# HxsD and a nanobody: edits to work through

The target is the His-Xaa-Ser system protein HxsD from Burkholderiales.

Target sequence: MTTTVRPLLSGNIRKGSMPEIRFDSTLYSADTIKRALYRMSDRLSADIQTGDGCFICTLHFLPGKSPESIAYDVANFRKEVLDQDLREKIRTETESVRNLILAHAFSKTGLIADEQVSAH

Starting nanobody, numbered sequentially along the chain: QVQLQESGGGLVQPGGSLTLSCAASGYTSSIESNGWFRQAPGKENEGVAAILVGDGRATYADSVKGRFTISRDNAKDTVYLRMNSLKPEDTAIYYCASVPYWTFNSEYYLYWGQGTQVTVSS

A model of the two together, with the target as the first chain:
């Protein structure tokens, strides 16, 4: 029940590709993915390409990492992308409210004190 | 934790057809790629086919291209390998594997089945 891993003999593994993961480019920005990669830079790096409506990340790890360690790092990278996406949305919403607060404060301290807030 | 169970292996004559199945259970929502790998007596492990869960894109070894088809039933968390025009050199133990990213390199696959024997002989 806990014995799900049995490695096959090595052989043609030198011809295999590096691990890839994909993110829908309509759901995530490239900047979000890059921020997540920066936060993971002590464990992995990635080449990012676009294709098929996705950001395609080819992942690179230190030599000798086990498949379990690699899968753990990939799971954390996916979690970091979600976290950075949330942070971006919160930043955008907060910026809009802050800009509205600043605009309101600026109009009260602006050059024209009275009712002249409209038009130009 | 993902558990994989292969089925459908057996003895078949050259030119025959066989379909392997691999049922996944456990944390199946984490699976992004399924692969079929094989090891023949006295030979190294080789990748046969792999499929990306989301869009169904598949990759095949040159030795099986045009003869084998990988497919996945996402509702059943089951991946299939349809093998046509079988040759004696296709004789091997076939292993199903899964991983939460895309790769065709067996070194990076995390979860493995126990294997099913396919024998192509007259």
């Amino acid at each position: 029940m806990t014995t799900t891993v049995r490695p096959l003999l090595s052989g043609n593994i030198r011809k295999g590709s590096m691990p890839e993961i994909r993110f829908d480019s309509t759901l995530y920005s490239a900047d979000t993915i890059k921020r997540a990669l920066y936060r993971m830079s002590d464990r992995l790096s990635a080449d990012i390409q676009t294709g098929d409506g996705c950001f395609i990340c080819t992942l690179h790890f230190l030599p000798g990492k086990s498949p379990e360690s690699i899968a753990y790092d990939v799971a954390n990278f996916r979690k970091e992308v979600l976290d950075q996406d949330l942070r971006e949305k919160i930043r955008t919403e907060t910026e809009s409210v802050r800009n509205l607060i600043l605009a309101h404060a600026f109009s009260k301290t602006g050059l024209i004190a009275d009712e002249q807030v409209s038009a130009h | 934790q993902v558990q994989l169970q292969e089925s459908g292996g057996g003895l078949v004559q050259p030119g025959g057809s066989l379909t392997l199945s691999c049922a996944a259970s456990g944390y199946t929502s984490s699976i992004e790629s399924n692969g079929w790998f094989r090891q023949a007596p006295g030979k190294e492990n080789e990748g046969v086919a792999a499929i990306l869960v989301g869009d169904g894109r598949a990759t095949y070894a040159d030795s099986v291209k045009g003869r084998f088809t990988i497919s996945r039933d996402n509702a059943k968390d089951t991946v299939y390998l349809r093998m046509n025009s079988l040759k004696p050199e296709d004789t091997a133990i076939y292993y199903c594997a899964s991983v939460p990213y895309w790769t065709f390199n067996s070194e990076y696959y995390l979860y493995w089945g126990q294997g099913t024997q396919v024998t192509v002989s007259s």

Every structure and every binding outcome given here was computed by a model; none was measured in an experiment.

## Y108L and Y111N

Explain whether the Y108L, Y111N candidate gains or loses affinity for the target compared with the reference, the best design so far. Both positions lie in CDR3.

Result: It is predicted to lose affinity, by a large margin, so the reference keeps both tyrosines. In the reference, the binder's Y108 rests against the target's M18, P19 and I70, while Y111 only grazes T4. The model finds no reliable placement for the candidate, so there are no new contacts to compare. Leucine is still greasy but has no aromatic ring, which may matter beside M18 and P19. Because the edits came together, the loss can't be pinned on either one.

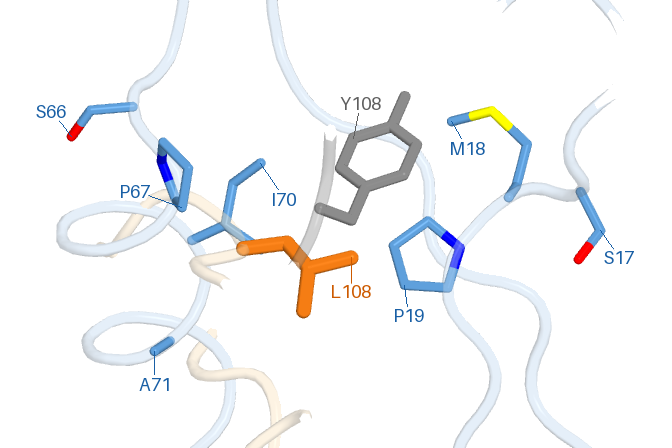
Y108L, with the variant laid onto the earlier design's pose, near target residues M18, P19 and I70; the old side chain is gray, the new one orange and the target's residues blue. Here and below, any dashes link polar atoms that lie close in one sampled model; the text follows the consensus of the predictions, so the two can differ.

## G54S and T103V

True or false: G54S with T103V would boost the binder's predicted affinity for the target. G54 is in CDR2 and T103 is in CDR3.

Result: True; predicted affinity goes up, and both edits join the reference. Position 54 has no steady contact with the target before or after. At 103, threonine only brushes the target's S17 and P19, whereas valine packs against M18 and P19. Valine is the less polar of the two, so it probably suits this greasy patch better. The gain comes even though the binder's L52 gives up its packing on the target's R22. The serine's share is untested.

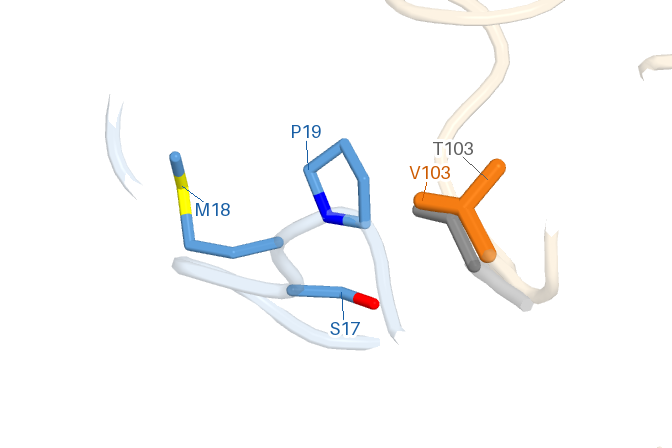
T103V beside target residues S17, M18 and P19.

## W102L and Y108F

Would swapping the reference for the W102L, Y108F candidate improve our predicted hit against the target? Both edits are in CDR3.

Result: No, the model calls it a setback, though not a drastic one, and neither edit is kept. The contacts don't explain why. L102 keeps the backbone-to-backbone hydrogen bonding with the target's E20 that W102 had, still packs on E20, and adds R22. F108 touches the same M18, P19 and I70 as Y108. The binder's T59 even picks up I13. What has gone is tryptophan's bulk and tyrosine's hydroxyl, and either might matter, but the pair can't be separated.

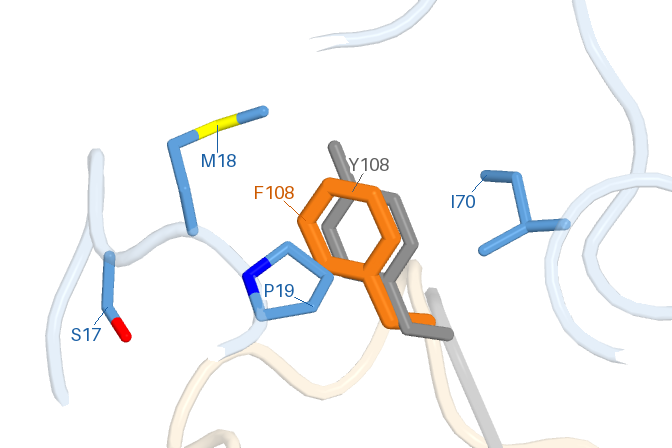
Y108F beside target residues S17, M18, P19 and I70.

## Y101T

Explain whether the Y101T candidate gains or loses affinity for the target compared with the reference. This is a single edit in CDR3.

Result: It is predicted to lose affinity, heavily, so Y101 stays. In the reference, this tyrosine lies against the target's P19, I70 and V74, a largely nonpolar surface. With threonine there, the model no longer settles on a dependable pose. Threonine is much smaller and has no ring, so it probably can't cover that surface. With nothing else changed, the predicted loss belongs to this edit.

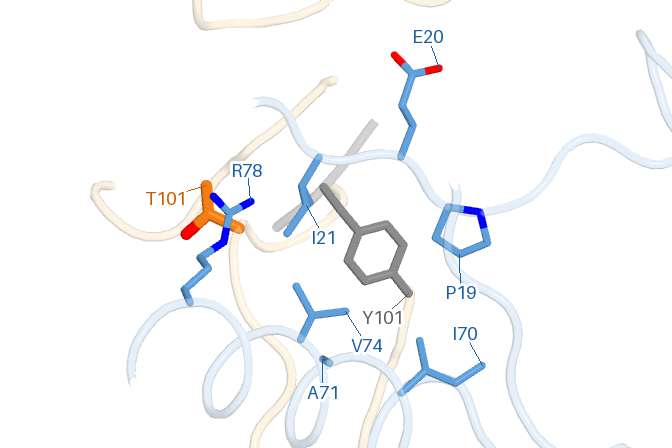
Y101T, with the variant laid onto the earlier design's pose, near target residues P19, I70, A71 and V74.

## Y108Q

True or false: Y108Q would boost the binder's predicted affinity for the target. The edit returns to a CDR3 position already tried in two pairs, this time alone.

Result: False; predicted affinity goes down, and by a lot. The reference keeps Y108, which packs on the target's M18, P19 and I70. The glutamine version has no trustworthy pose. Glutamine is polar and not aromatic, a likely mismatch for these mostly greasy neighbors. Here the loss can be assigned to position 108 itself, which the earlier pairs couldn't show.

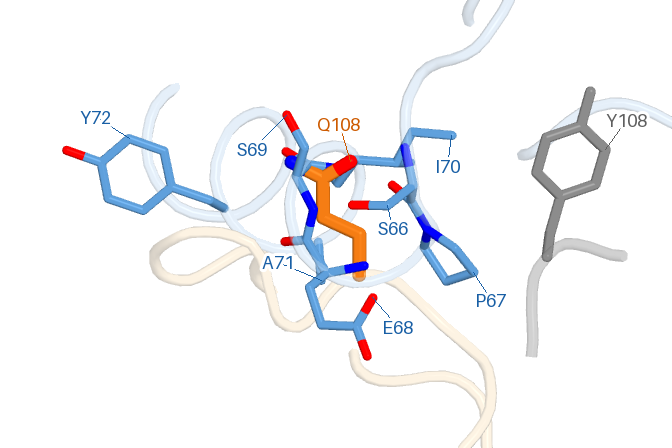
Y108Q, with the variant laid onto the earlier design's pose, near target residues P67, I70 and A71.

## W102D and E107R

Would swapping the reference for the W102D, E107R candidate improve our predicted hit against the target? Both positions are in CDR3.

Result: No, it is a severe predicted setback, and both edits are dropped. In the reference, W102 packs on the target's E20 and shares backbone-to-backbone hydrogen bonding with it; E107 lightly touches R6 and P67. The candidate's pose is too uncertain to read. One plausible cause is charge: aspartate would put a negative group next to the negative E20. Still, this test alone can't say which edit does the harm.

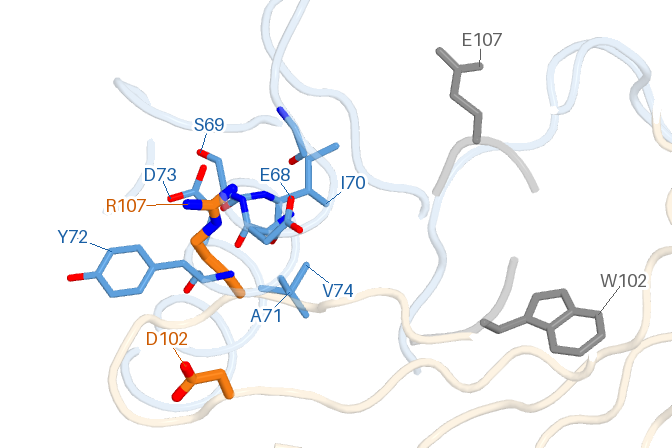
W102D and E107R, with the variant laid onto the earlier design's pose, near target residues S66, E68, I70 and A71.

## S29Y and A58P

Explain whether the S29Y, A58P candidate gains or loses affinity for the target compared with the reference. S29 is in CDR1 and A58 is in CDR2.

Result: It is predicted to gain affinity, and both edits are carried forward. S29 has no steady contact with the target, but Y29 packs on the target's A71 and A75. A large aromatic side chain can cover small alanines that serine doesn't reach, which may account for the gain. Position 58 makes no steady contact with either residue, so any help from the proline would have to be indirect, and it isn't tested separately.

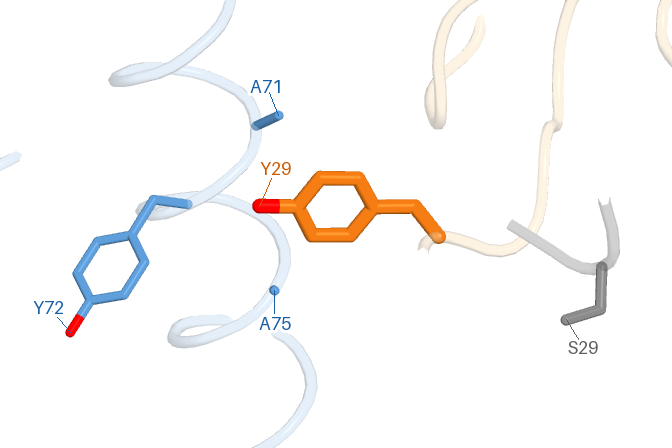
S29Y, with the old binder laid onto the new pose, near target residues A71, Y72 and A75.

## Y29R and Y101I

True or false: Y29R with Y101I would boost the binder's predicted affinity for the target. One edit is in CDR1, the other in CDR3.

Result: False; predicted affinity drops sharply, and the reference keeps both tyrosines. Y29 packs on the target's A71 and A75, and Y101 on P19, I70 and V74. The candidate gives no reliable pose. Arginine would bring a positive charge to a pair of alanines, and isoleucine is greasy but lacks tyrosine's ring. Y101T was costly by itself, so position 101 is a fair suspect, but this pair doesn't prove it.

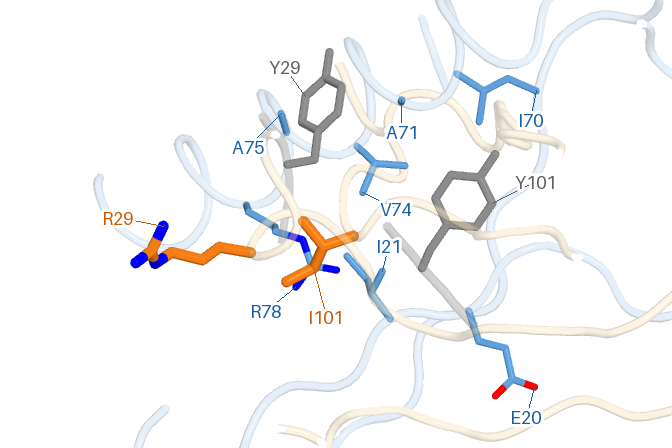
Y29R and Y101I, with the variant laid onto the earlier design's pose, near target residues I70, A71, V74 and A75.

## F104P

Would swapping the reference for the F104P candidate improve our predicted hit against the target? This single edit is in CDR3.

Result: No, a large predicted setback, so F104 stays. In the reference, the backbone of F104 hydrogen-bonds to the target's S17. The proline version has no confident placement. Proline stiffens the backbone and removes a large aromatic group, so it may disturb both the loop and that bond. The model gives no new contacts that would tell the two effects apart.

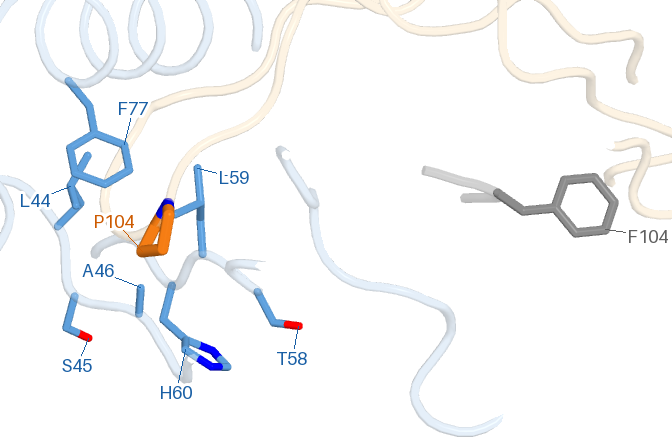
F104P, with the variant laid onto the earlier design's pose, near target residues L44, L59, H60 and F77.

## N105M and S106D

Explain whether the N105M, S106D candidate gains or loses affinity for the target compared with the reference. The two edits are neighbors in CDR3.

Result: It is predicted to lose affinity, by a wide margin, and neither edit is kept. This time the pose can be read. N105 packs on the target's I13 and S17, and its side chain hydrogen-bonds to the backbone of S17. M105 keeps only the packing on S17. Methionine's nonpolar side chain is a poor replacement for asparagine's in that bond, a likely part of the loss. D106 does pack on L9, which S106 only grazed, but the binder's V103 lets go of M18. The two edits' shares remain unknown.

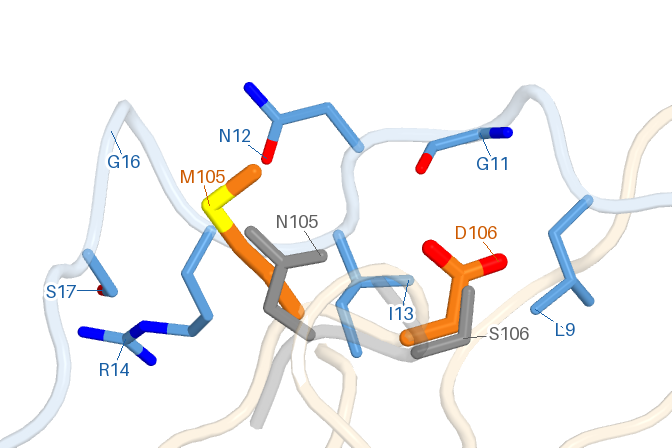
N105M and S106D near target residues L9, I13, G16 and S17.

## E107R

True or false: E107R would boost the binder's predicted affinity for the target. This CDR3 edit was seen earlier beside W102D and is now alone.

Result: True; predicted affinity rises, and R107 joins the reference. E107 used its backbone to hydrogen-bond to the target's R6. R107 instead uses its side chain, which hydrogen-bonds to the backbone of K65. Arginine's long, polar side chain is well suited to such a bond, though the whole pose also shifts, so the gain may not be local. The result also makes W102D the likelier culprit in the earlier pair, although the reference has changed since then.

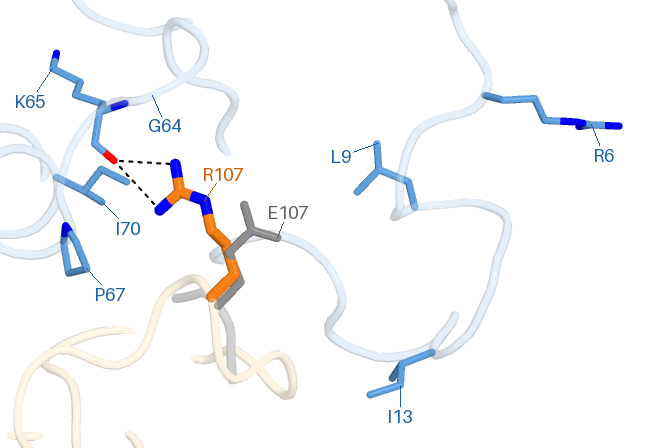
E107R near target residues R6, G64, K65 and P67.

## Y101K

Would swapping the reference for the Y101K candidate improve our predicted hit against the target? The edit is in CDR3 and stands alone.

Result: No, a steep predicted setback, and Y101 remains. The tyrosine packs on the target's P19, I70 and V74; with lysine, no dependable pose emerges. Lysine is long but charged, and a charge is probably unwelcome on so nonpolar a surface. Together with Y101T, this gives two single edits pointing the same way.

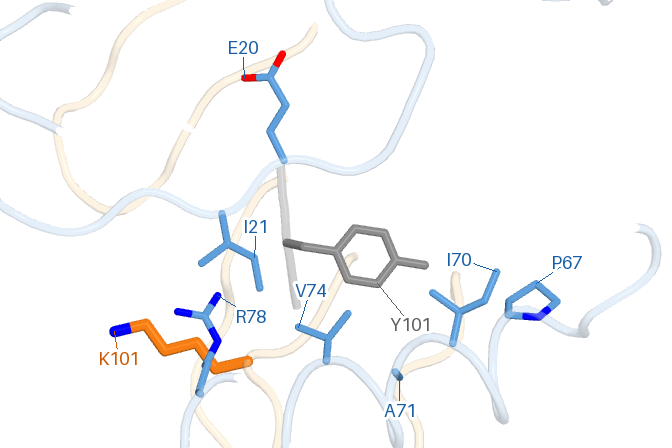
Y101K, with the variant laid onto the earlier design's pose, near target residues I21, I70, A71 and V74.

## F104Y

Explain whether the F104Y candidate gains or loses affinity for the target compared with the reference. This is a single CDR3 edit.

Result: It is predicted to lose affinity, again by a large margin, so the phenylalanine stays. F104 now packs on the target's G16 and shares backbone-to-backbone hydrogen bonding with it. The tyrosine version has no reliable pose. The two side chains differ only by a hydroxyl, so the added polar group may be poorly tolerated here, but the contacts don't show why.

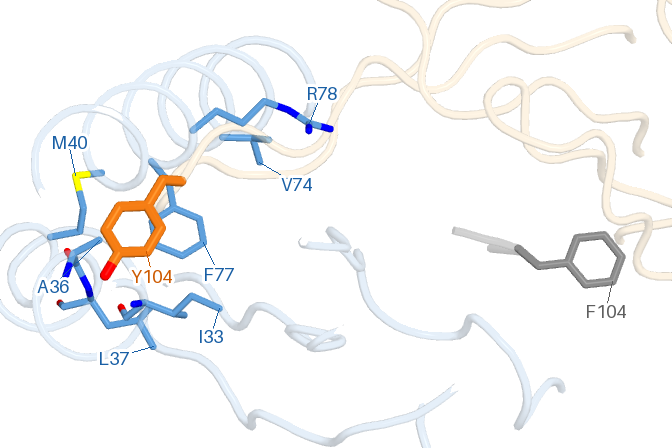
F104Y, with the variant laid onto the earlier design's pose, near target residues L37, M40, V74 and F77.

## T59Y and Y101W

True or false: T59Y with Y101W would boost the binder's predicted affinity for the target. T59 is in CDR2 and Y101 is in CDR3.

Result: False; predicted affinity goes down, clearly but less than in the worst cases, and both edits are set aside. Y59 gains packing on the target's K15, where T59 had no steady contact. W101 keeps P19, I70 and V74 and adds I21 and A71. Meanwhile the binder's Y29 and P100 both lose their packing on A71. The bulkier tryptophan may be displacing these neighbors, so more contact at one position need not mean a better whole.

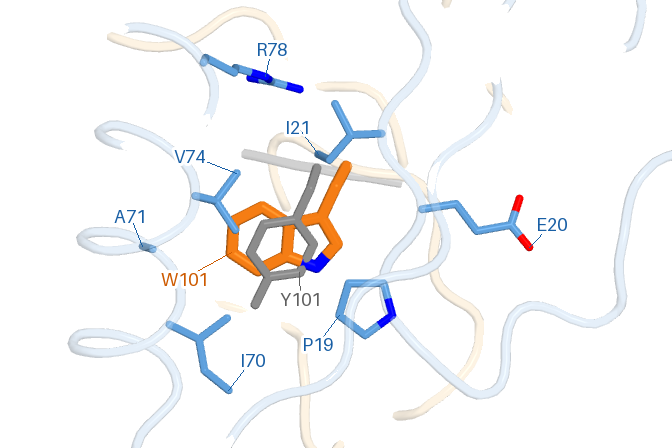
Y101W near target residues P19, I21, I70, A71 and V74.

## Y29I and R57W

Would swapping the reference for the Y29I, R57W candidate improve our predicted hit against the target? Y29 is in CDR1 and R57 is in CDR2.

Result: No, a large predicted setback, and the reference keeps Y29 and R57. Y29 packs on the target's A71 and A75. R57 forms a salt bridge with D52, despite sitting close to the like-charged R22. The candidate has no confident pose. Tryptophan carries no charge, so it can't form that salt bridge, which may be part of the problem. Isoleucine also gives up the ring at 29, and the pair leaves the blame shared.

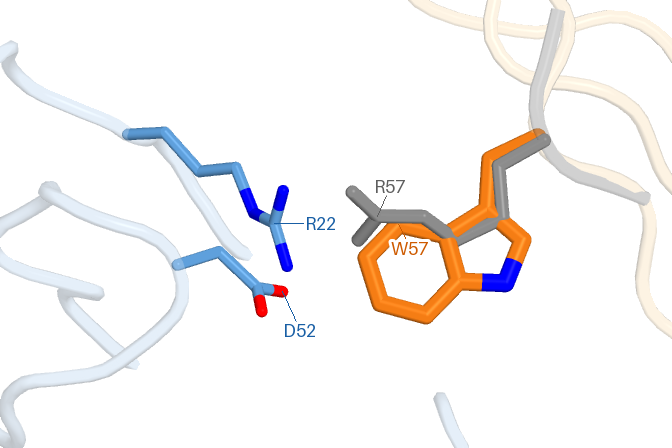
R57W, with the variant laid onto the earlier design's pose, near target residues R22 and D52.

## V53T and V99A

Explain whether the V53T, V99A candidate gains or loses affinity for the target compared with the reference. V53 is in CDR2 and V99 is in CDR3.

Result: It is predicted to gain affinity, and both edits are kept. Neither position has a steady contact with the target, before or after. The one change at the interface is elsewhere: the binder's Y101 now also packs on the target's A71. That may help, but the contacts don't show how these edits bring it about, or which one matters.

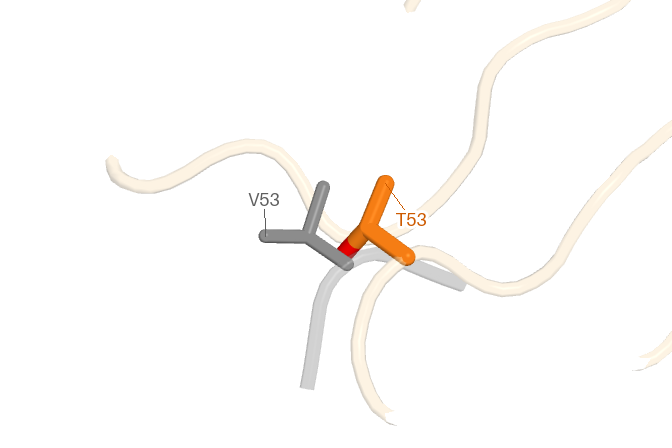
V53T, with no target residue close enough to be drawn.

## The best design

The best design carries S29Y, V53T, G54S, A58P, V99A, T103V and E107R. It is predicted to bind far better than the starting nanobody, with a confident modelled interface.

Best nanobody: QVQLQESGGGLVQPGGSLTLSCAASGYTYSIESNGWFRQAPGKENEGVAAILTSDGRPTYADSVKGRFTISRDNAKDTVYLRMNSLKPEDTAIYYCASAPYWVFNSRYYLYWGQGTQVTVSS

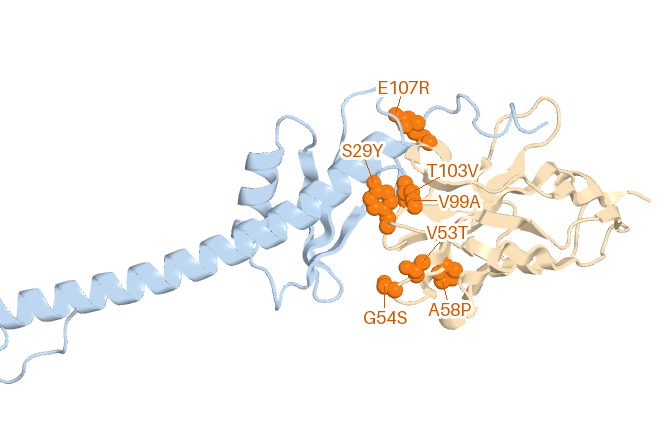
The whole final complex, with the target pale blue, the binder pale orange and the side chains that differ from the start shown as orange spheres.

## What this target wants from a binder

CDR3 carries most of the modelled interface. At 101, the predictions favor tyrosine against the target's P19, I70, A71 and V74: threonine and lysine each fail alone, while isoleucine and tryptophan appear only in losing pairs. At 108, they favor tyrosine against M18, P19 and I70. Glutamine fails alone; leucine and phenylalanine lose in pairs, so their own effects are less certain.

At 104, phenylalanine is favored, since proline and even tyrosine are costly alone. At 102, tryptophan beside E20 looks best, though leucine and aspartate were tried only in pairs. A small greasy residue at 103 and asparagine at 105 also look favorable, again from paired edits. Arginine at 107 has firmer support, having gained alone.

Outside CDR3, the predictions favor an aromatic residue at 29 over A71 and A75, and a positive charge at 57 facing D52. E32 forms a modelled salt bridge with the target's R78, but it was never varied, so its importance is untested.

The predictions advise against putting charged or small polar side chains on the greasy patch around I70, and against trading the tyrosines there for other residues merely because they are greasy or larger. They also suggest that positions without target contact can matter, for reasons the contacts don't reveal.